# Side-chain replacements in a nanobody against ribonuclease P protein

The target was the ribonuclease P protein component from Actinomycetes.

Target sequence: MLPTRHRMRTSAHFSTTVRSGARGGRRNVVVSVRLSTGAPSRVGFVVSKAVGNAVTRNKVKRRLRELSAETVRERPEGMDLVVRALPPAATAPWDELARDYRSAVATAVRRCA

Starting nanobody, numbered sequentially along the chain: EVQLVESGGGVVQPGGSLRLSCAASGFNVDVEIMYWYRQAAGIERELIARIKGGGSTEYVDSVKGRFTISRDNSENTMYLQMNSLRAEDTGLYYCAALGIELEIDRVKLYWGQGTLVTVSS

A model of the two together, with the target as the first chain:
């Protein structure tokens, strides 16, 4: 579970991360990463109606929360992420979603370097 | 995995200088960004400087102009040159590296064990 201290809350924070961060994309997800200093890492999720109905969107969001919890455990400070689900995520097997998430994050981090 | 080993800490008078080193070793990890953190007694660990793979550097305001981070890729070593040291610079100094595990694309922050810097008259 992603703890409350690691949840991105405001639209301004989402916007800053997407506009100022670096992006990595795969079939199932797009991830924006902004590296900062001193603050807890924060994760925001964007799962639009293009992904599916409310049940499907909640399932996808829960799976992405689980994956991102690992990311913030490994870097609890200074990493802001916005994770956007793409329509294929609605039916992606867990292994495919996890691979795409990790690969997208890695690509975004390389682009921050 | 990446192992990070710091060295160069010691006792120095105010106004003095020290050079810290961080030797990095490991396999199957791309190291993208390296950092220096410090931790004073009773305080949370704080980032003080970082250097990206392309060579760009950033510093917190409290060390700008006094500390210089550099990286020698041929020796796989990062340095922190600390000049004009002050009592408030006393603390345990950690090397850290943001790496990507090649087989699984996992982003992870690796930590050294720390080297102690004491600034006292």
């Amino acid at each position: 579970m992603l703890p409350t201290r690691h949840r991105m809350r405001t639209s301004a924070h989402f916007s800053t991360t997407v506009r100022s961060g670096a992006r990595g994309g795969r079939r199932n997800v797009v991830v924006s990463v902004r590296l900062s200093t001193g603050a807890p890492s924060r994760v925001g999720f964007v799962v639009s109606k293009a992904v599916g109905n409310a049940v499907t969107r909640n399932k996808v969001k829960r799976r992405l929360r689980e994956l991102s919890a690992e990311t913030v455990r490994e870097r609890p400070e200074g990493m802001d992420l916005v994770v956007r689900a793409l329509p294929p995520a609605a039916t992606a097997p867990w292994d495919e979603l996890a691979r795409d998430y990790r690969s997208a994050v890695a690509t975004a981090v390389r682009r921050c370097a | 995995e990446v192992q990070l080993v710091e060295s160069g800490g010691g006792v120095v008078q105010p106004g003095g200088s020290l050079r810290l080193s961080c030797a990095a070793s490991g396999f199957n990890v791309d190291v993208e960004i390296m950092y220096w953190y410090r931790q004073a007694a009773g305080i949370e660990r704080e980032l003080i400087a970082r250097i990206k793979g392309g060579g760009s550097t950033e510093y917190v305001d409290s060390v700008k102009g006094r500390f210089t981070i550099s990286r020698d890729n041929s020796e796989n070593t990062m340095y922190l040159q600390m000049n004009s040291l002050r009592a408030e610079d006393t603390g345990l100094y950690y090397c850290a590296a943001l790496g990507i595990e090649l087989e699984i694309d996992r982003v992870k922050l690796y930590w050294g064990q720390g080297t102690l810097v004491t600034v006292s008259s």

All structures and binding effects here came from computed models of the complex, and none was measured.

## Trial 1: I104W

Binder I104, in CDR3, only grazed target R102. Against the parent (the best design so far), I104W was predicted to make a poorer binder. The variant could not be placed reliably on the target, so its contacts offered no explanation.

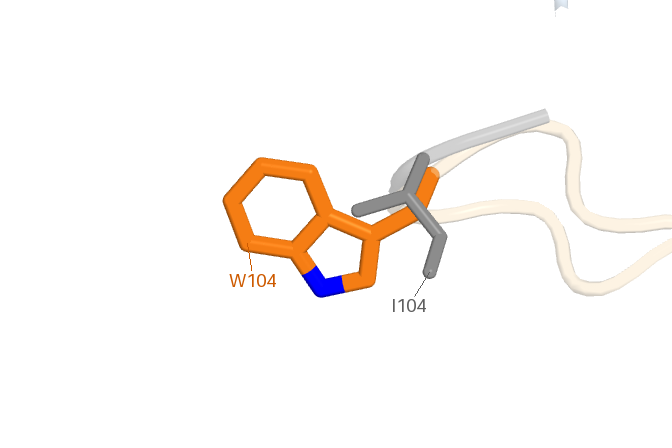
I104W, with no target residue near enough to draw; close-ups show the old side chain gray, the new one orange and target residues blue. Dashes in these pictures mark polar contacts in a single prediction; only those that persist from model to model count as bonds in the text.

## Trial 2: D105E

Binder D105, in CDR3, lay against target helix residues R102, S103 and A106. With D105E, predicted affinity was neither gained nor lost, and the parent stayed. The glutamate hydrogen-bonded to S103 but left the other two, while binder R106 reached target E74. This looked like an even trade.

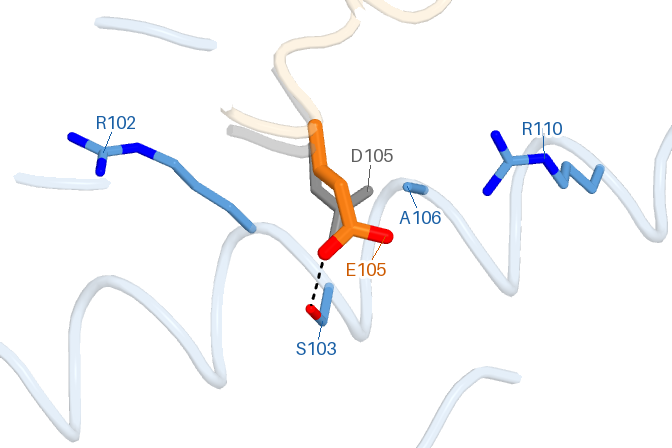
D105E with target R102, S103, A106 and R110.

## Trial 3: E32D and I100L

Binder E32, in CDR1, formed a salt bridge with target R110, and I100, in CDR3, rested on target A106, V109 and R110. The computed verdict on E32D with I100L was a large loss. No dependable pose emerged. A shorter acid may reach the arginine poorly, and leucine's different branching may fit the helix badly, but this trial could not separate the two.

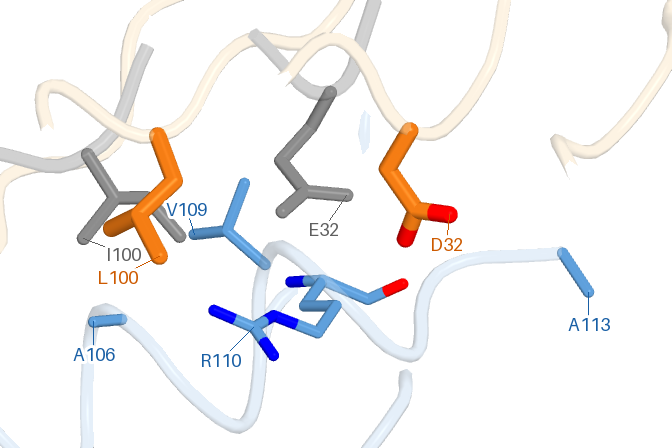
E32D and I100L with target A106, V109, R110 and A113.

## Trial 4: L98F and I104T

In CDR3, binder L98 sat against target M79 and V109, while I104 brushed target R102. With L98F and I104T, the interaction was predicted to be disfavoured. The binding geometry became uncertain. Crowding by the phenyl ring was a plausible cause, although neither replacement was tested alone.

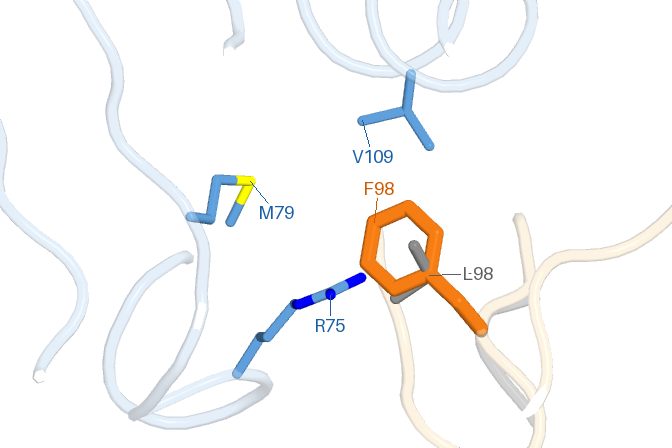
L98F with target R75, M79 and V109.

## Trial 5: L102F

Binder L102, in CDR3, made only marginal contact with target R110. Modelling suggested that L102F cost the binder affinity. The phenylalanine found no stable partner, and target R75 lay against binder L98 instead of binder Y35. The ring may have shifted the binder's seating without adding a contact of its own.

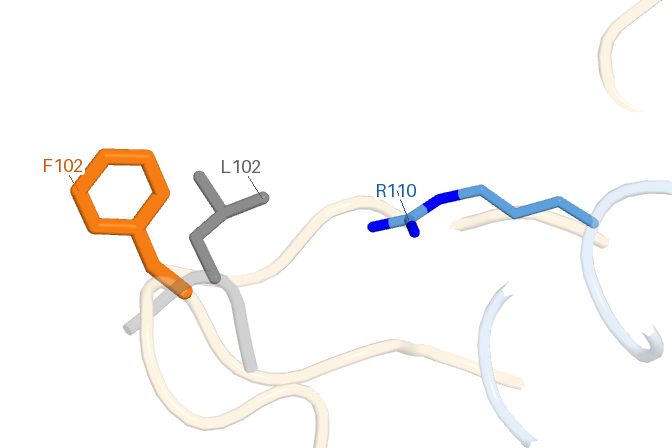
L102F with target R110.

## Trial 6: L109T

Binder L109, in CDR3, leaned on target R75 and shared a backbone-to-backbone hydrogen bond with target E74. L109T was predicted to give a better binder, and it became the parent. Threonine kept the backbone bond and added a hydrogen bond to R75, which binder L98 now also touched. A small polar residue probably suited this charged spot better than a purely hydrophobic one.

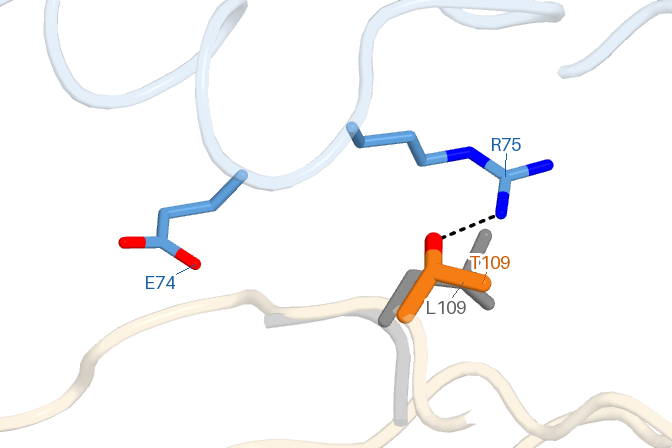
L109T with target E74 and R75.

## Trial 7: D30W and K108N

Binder D30, in CDR1, was salt-bridged to target R110, and K108, in CDR3, lay against target E74. As a result of D30W and K108N, much of the predicted affinity was lost. The model gave no trustworthy pose. Each replacement removed a charge facing an opposite charge on the target, so either could have been responsible.

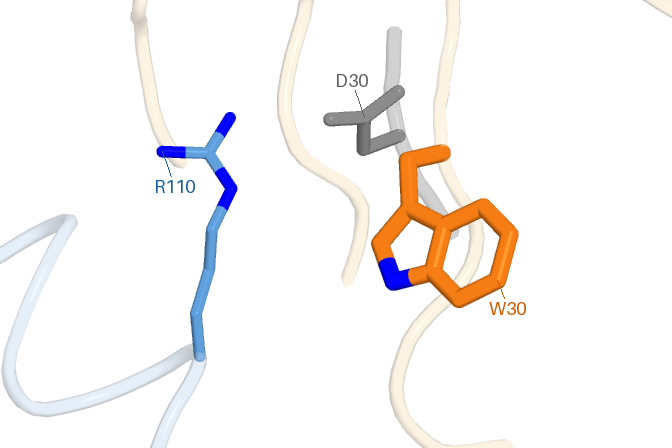
D30W, laid onto the parent's pose, with target R110.

## Trial 8: L98D and K108H

Binder L98 now touched target L35, R75 and V109, while K108 still met target E74. For L98D with K108H, the modelled verdict was a heavy loss. New contacts could not be assigned with confidence. Burying a carboxylate beside leucine and valine is generally costly and may explain the result, though the histidine could have contributed.

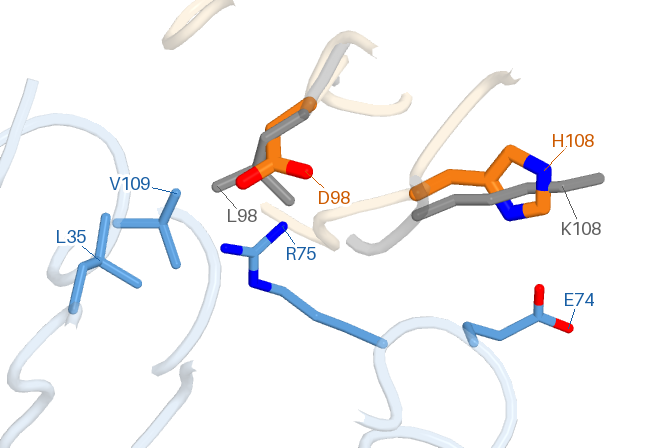
L98D and K108H, laid onto the parent's pose, with target L35, E74, R75 and V109.

## Trial 9: L98I and I100L

Binder L98 and I100 shared target V109, with the former also on target L35 and R75 and the latter on target A106 and R110. Under L98I with I100L, binding was predicted to be strongly disfavoured. No reliable arrangement was found. Because these side chains are isomers, the result suggested that shape mattered here as well as hydrophobicity.

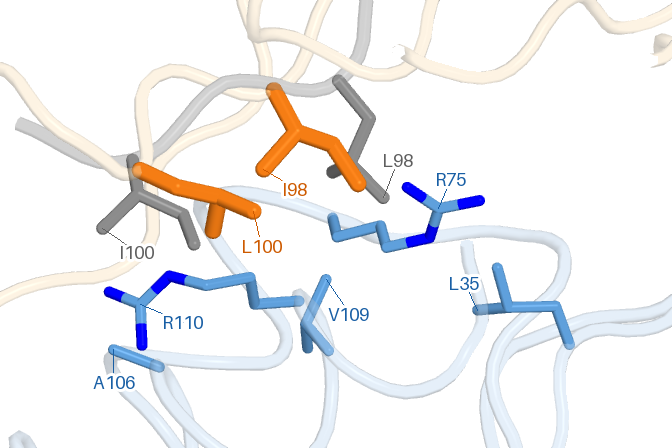
L98I and I100L with target L35, R75, A106, V109 and R110.

## Trial 10: G53R

Binder G53, in CDR2, had no lasting contact with the target. Modelling suggested that the binder gained affinity with G53R, which was carried forward.

The arginine itself only skimmed target A113. Elsewhere, binder E32 gained contact with target V109, binder I33 with target L35, and framework Y37 hydrogen-bonded to target R75. The binder gave up Y35's hydrogen bond to target R75, V107's contact with target V109 and T109's backbone-to-backbone bond with target E74. The benefit therefore seemed to come from a resettling of the whole interface.

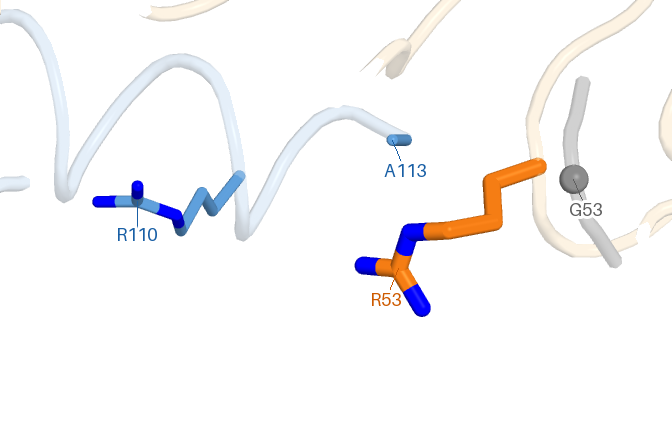
G53R with target R110 and A113.

## Trial 11: I33V and G54S

Binder I33, in CDR1, rested on target L35, and G54, in CDR2, just reached target A113. I33V with G54S was predicted to improve on the parent, and both were kept. Valine largely withdrew from L35, while serine made a backbone-to-backbone hydrogen bond with A113. Binder D105 gained a salt bridge to target R110, and binder K52 stopped packing against target C112. Securing the target's C-terminus may have helped, but neither replacement was isolated.

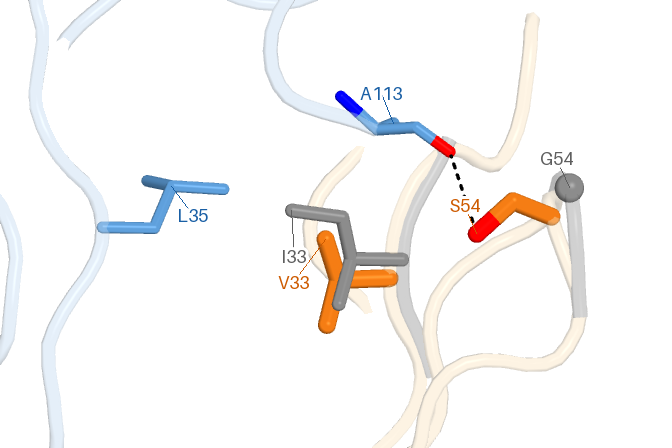
I33V and G54S with target L35 and A113.

## Trial 12: E58Y and I104T

Binder E58, in CDR2, touched and hydrogen-bonded to target loop residue T37, while I104 grazed target R102. With E58Y and I104T, predicted affinity was gained, and the pair joined the parent.

Tyrosine lay against T37 without the hydrogen bond, and threonine remained peripheral. Binder R106 settled against target R102 despite their like charges, binder T109 gained a backbone hydrogen bond to target E74, and binder D105 lost its bridge to target R110. The ring may have covered T37 better, though the credit could not be divided.

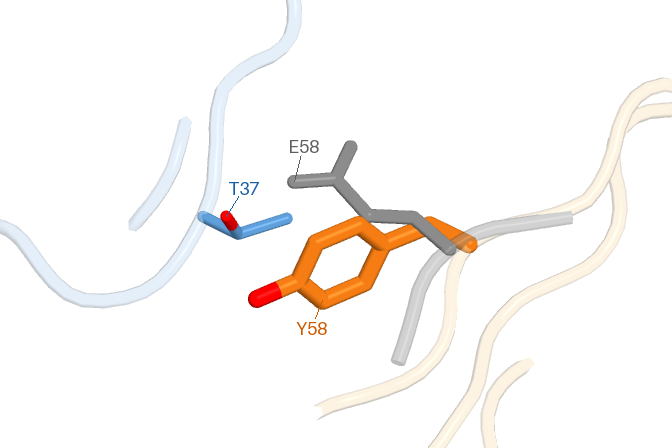
E58Y with target T37.

## Trial 13: S54W

Binder S54 held target A113 through a hydrogen bond between their backbones. The computed verdict on S54W was a large loss. Tryptophan kept only a faint contact with A113. Hydrogen bonds from binder Y37 to target E77 and from binder R53 to the backbone of target R110 also disappeared. The bulky ring probably prevented the close approach that backbone pairing requires.

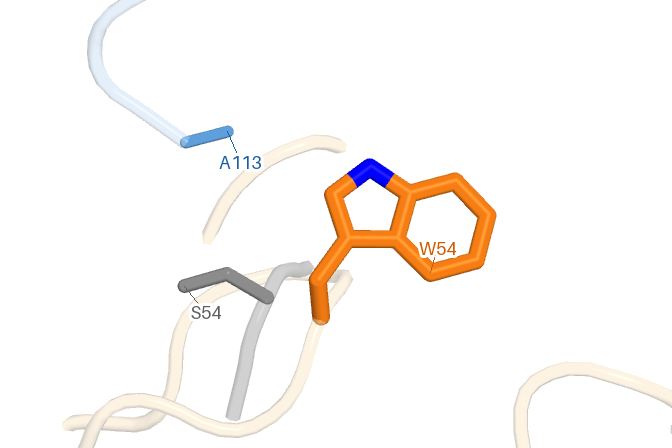
S54W with target A113.

## Trial 14: L102Q

Binder L102 still sat at the fringe of target R110. Under L102Q, the interaction was predicted to be essentially unaffected, so the parent was retained. Glutamine made no persistent contact, and binder D105 regained its salt bridge to R110. The position apparently did not need a hydrophobic residue, although trial 5 suggested limits to its tolerance.

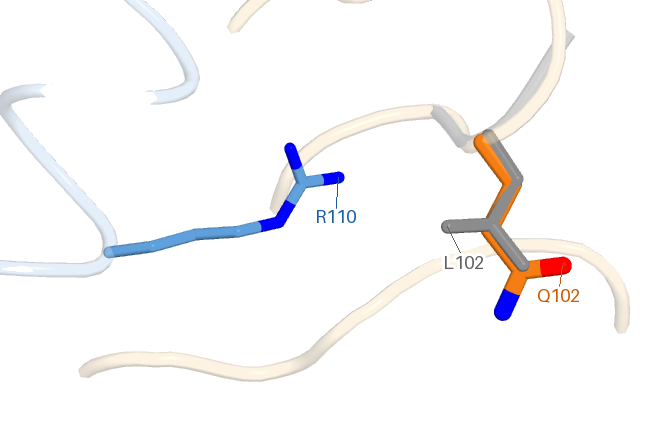
L102Q with target R110.

## Trial 15: D30G and K52R

Binder D30 paired with target R110, while K52, in CDR2, lay on target A113 and hydrogen-bonded to the backbone of target C112. Modelling suggested that the binder lost affinity upon D30G with K52R.

Glycine had no stable partner, and binder E32 lost target V109 and R110, salt bridge included. The new arginine kept the C112 bond and both touched target L35 and bonded to its backbone. Binder V33 gained target L35 and A113, and binder R50 bonded to the backbone of target S36. These additions apparently could not make up for releasing R110 from both acids.

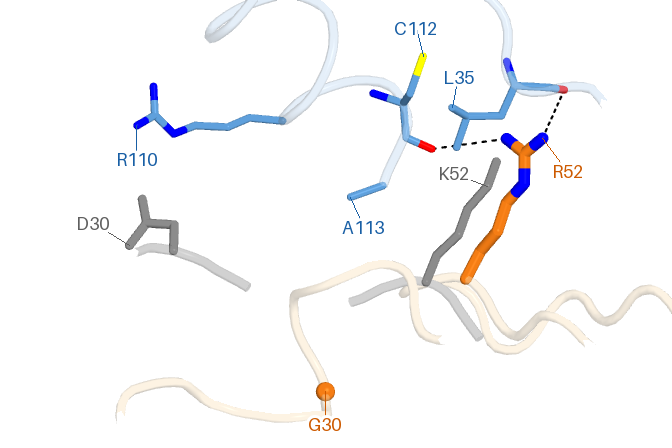
D30G and K52R with target L35, R110, C112 and A113.

## Trial 16: L98Y and R106N

Binder L98 now rested on target R75 and M79, and R106, in CDR3, bridged to target E70 while lying against target R102. L98Y with R106N was predicted to leave a far poorer binder.

Tyrosine met target L35, R75 and V109, while asparagine lost the bridge and scarcely reached R102. Binder V107 gained target A106, but binder Y35 left R75, and binder Y37 lost its hydrogen bonds to target R75 and E77. Both ring bulk and the missing charge may have mattered.

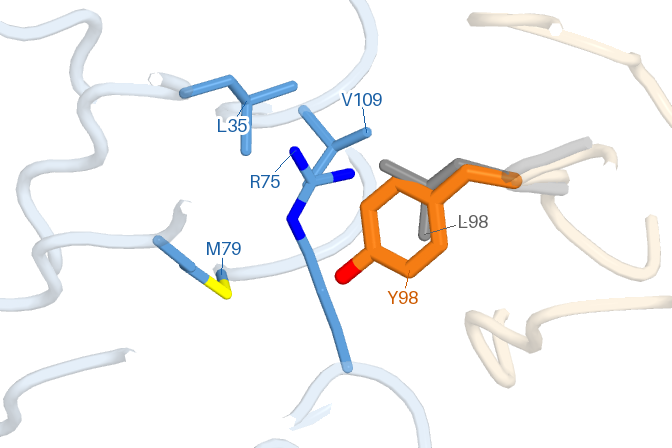
L98Y with target L35, R75, M79 and V109.

## Trial 17: L98F and R106E

Binder L98 again began on target R75 and M79, and binder R106 on target E70 and R102. As a result of L98F and R106E, predicted affinity was lost.

Phenylalanine touched target R75 and V109, glutamate formed a salt bridge with R102, and binder V107 reached target T71. Binder Y35 and Y37 lost the same contacts as in trial 16, suggesting that a ring at position 98 disturbed them. The new bridge may have softened the loss.

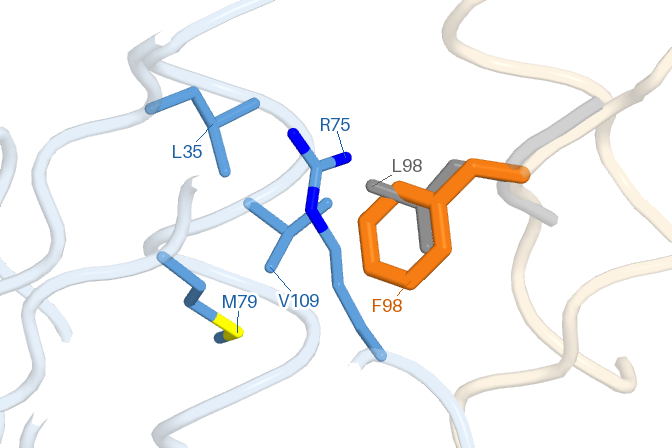
L98F with target L35, R75, M79 and V109.

## Trial 18: I100Q

Binder I100 covered target A106, V109 and R110 on one face of a helix. With I100Q, the interaction was predicted to be strongly disfavoured. The variant had no well-defined pose. A flexible polar amide was probably a poor substitute for a compact hydrophobic side chain on this patch.

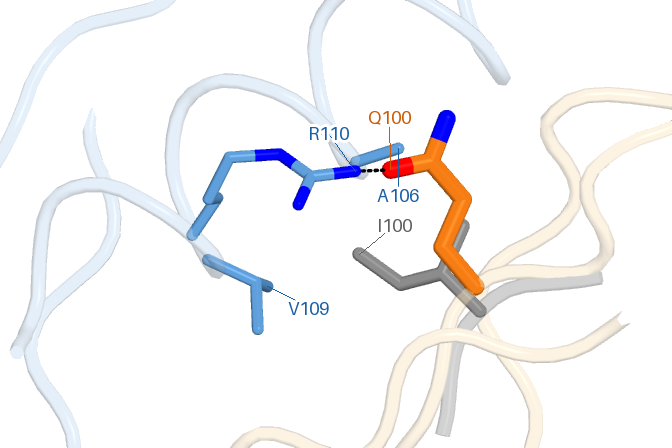
I100Q with target A106, V109 and R110.

## Trial 19: E32M

Binder E32 lay against target V109, R110 and A113 and was salt-bridged to R110. Modelling suggested that E32M lowered affinity. Methionine found no steady partner, binder D30 lost its own bridge to R110, and binder K52 released target C112 and A113. As in trial 15, binder V33 gained target L35 and A113, and binder R50 bonded to the backbone of target S36. The two acids thus seemed to support each other.

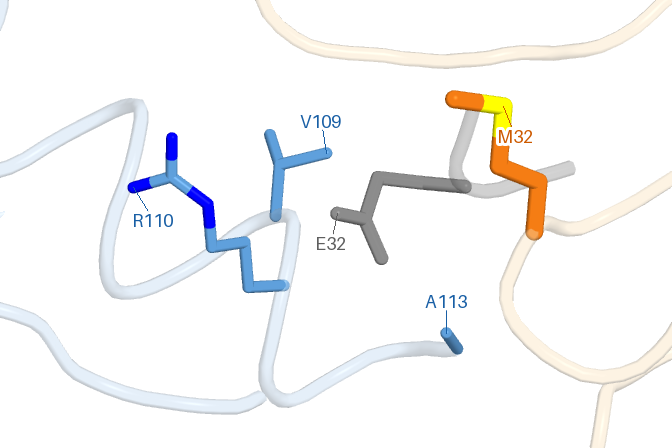
E32M with target V109, R110 and A113.

## The best design and what the predictions favoured

The best variant came from trial 12 and carried I33V, G53R, G54S, E58Y, I104T and L109T. It was predicted to bind far better than the start, with a confidently modelled interface.

Final sequence: EVQLVESGGGVVQPGGSLRLSCAASGFNVDVEVMYWYRQAAGIERELIARIKRSGSTYYVDSVKGRFTISRDNSENTMYLQMNSLRAEDTGLYYCAALGIELETDRVKTYWGQGTLVTVSS

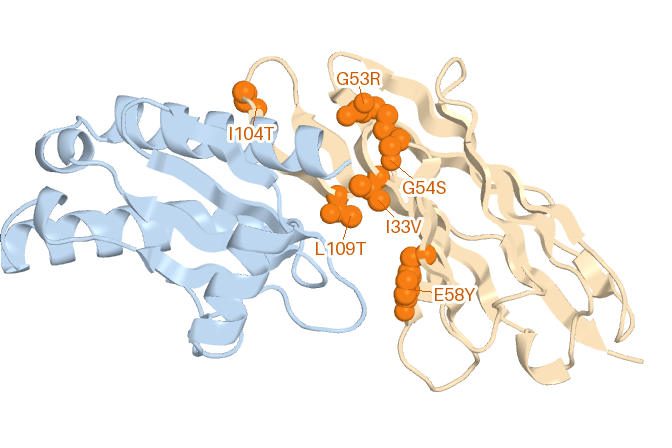
The whole final complex, with the target pale blue, the binder pale orange and side chains that differ from the start as orange spheres.

The predictions favoured an aliphatic centre, with binder I100 on target A106, V109 and R110, and binder L98 on target R75 and M79. Every variant that changed either fared worse, even with an isomer, although L98 was never replaced alone.

Around that centre, they favoured acids at binder positions 30 and 32 for target R110, and binder K52, R53 and a small residue at 54 for hydrogen bonds to the target's C-terminal backbone. Binder Y35, Y37, K108 and a polar T109 met the charged target residues E74, R75 and E77, while binder L47 and Y58 covered target T37. Glutamine at binder position 102 and glutamate at 105 were tolerated.

On the binder, the models argued against removing either CDR1 acid, putting polar residues at 98 or 100, and adding aromatic bulk at 54, 98, 102 or 104.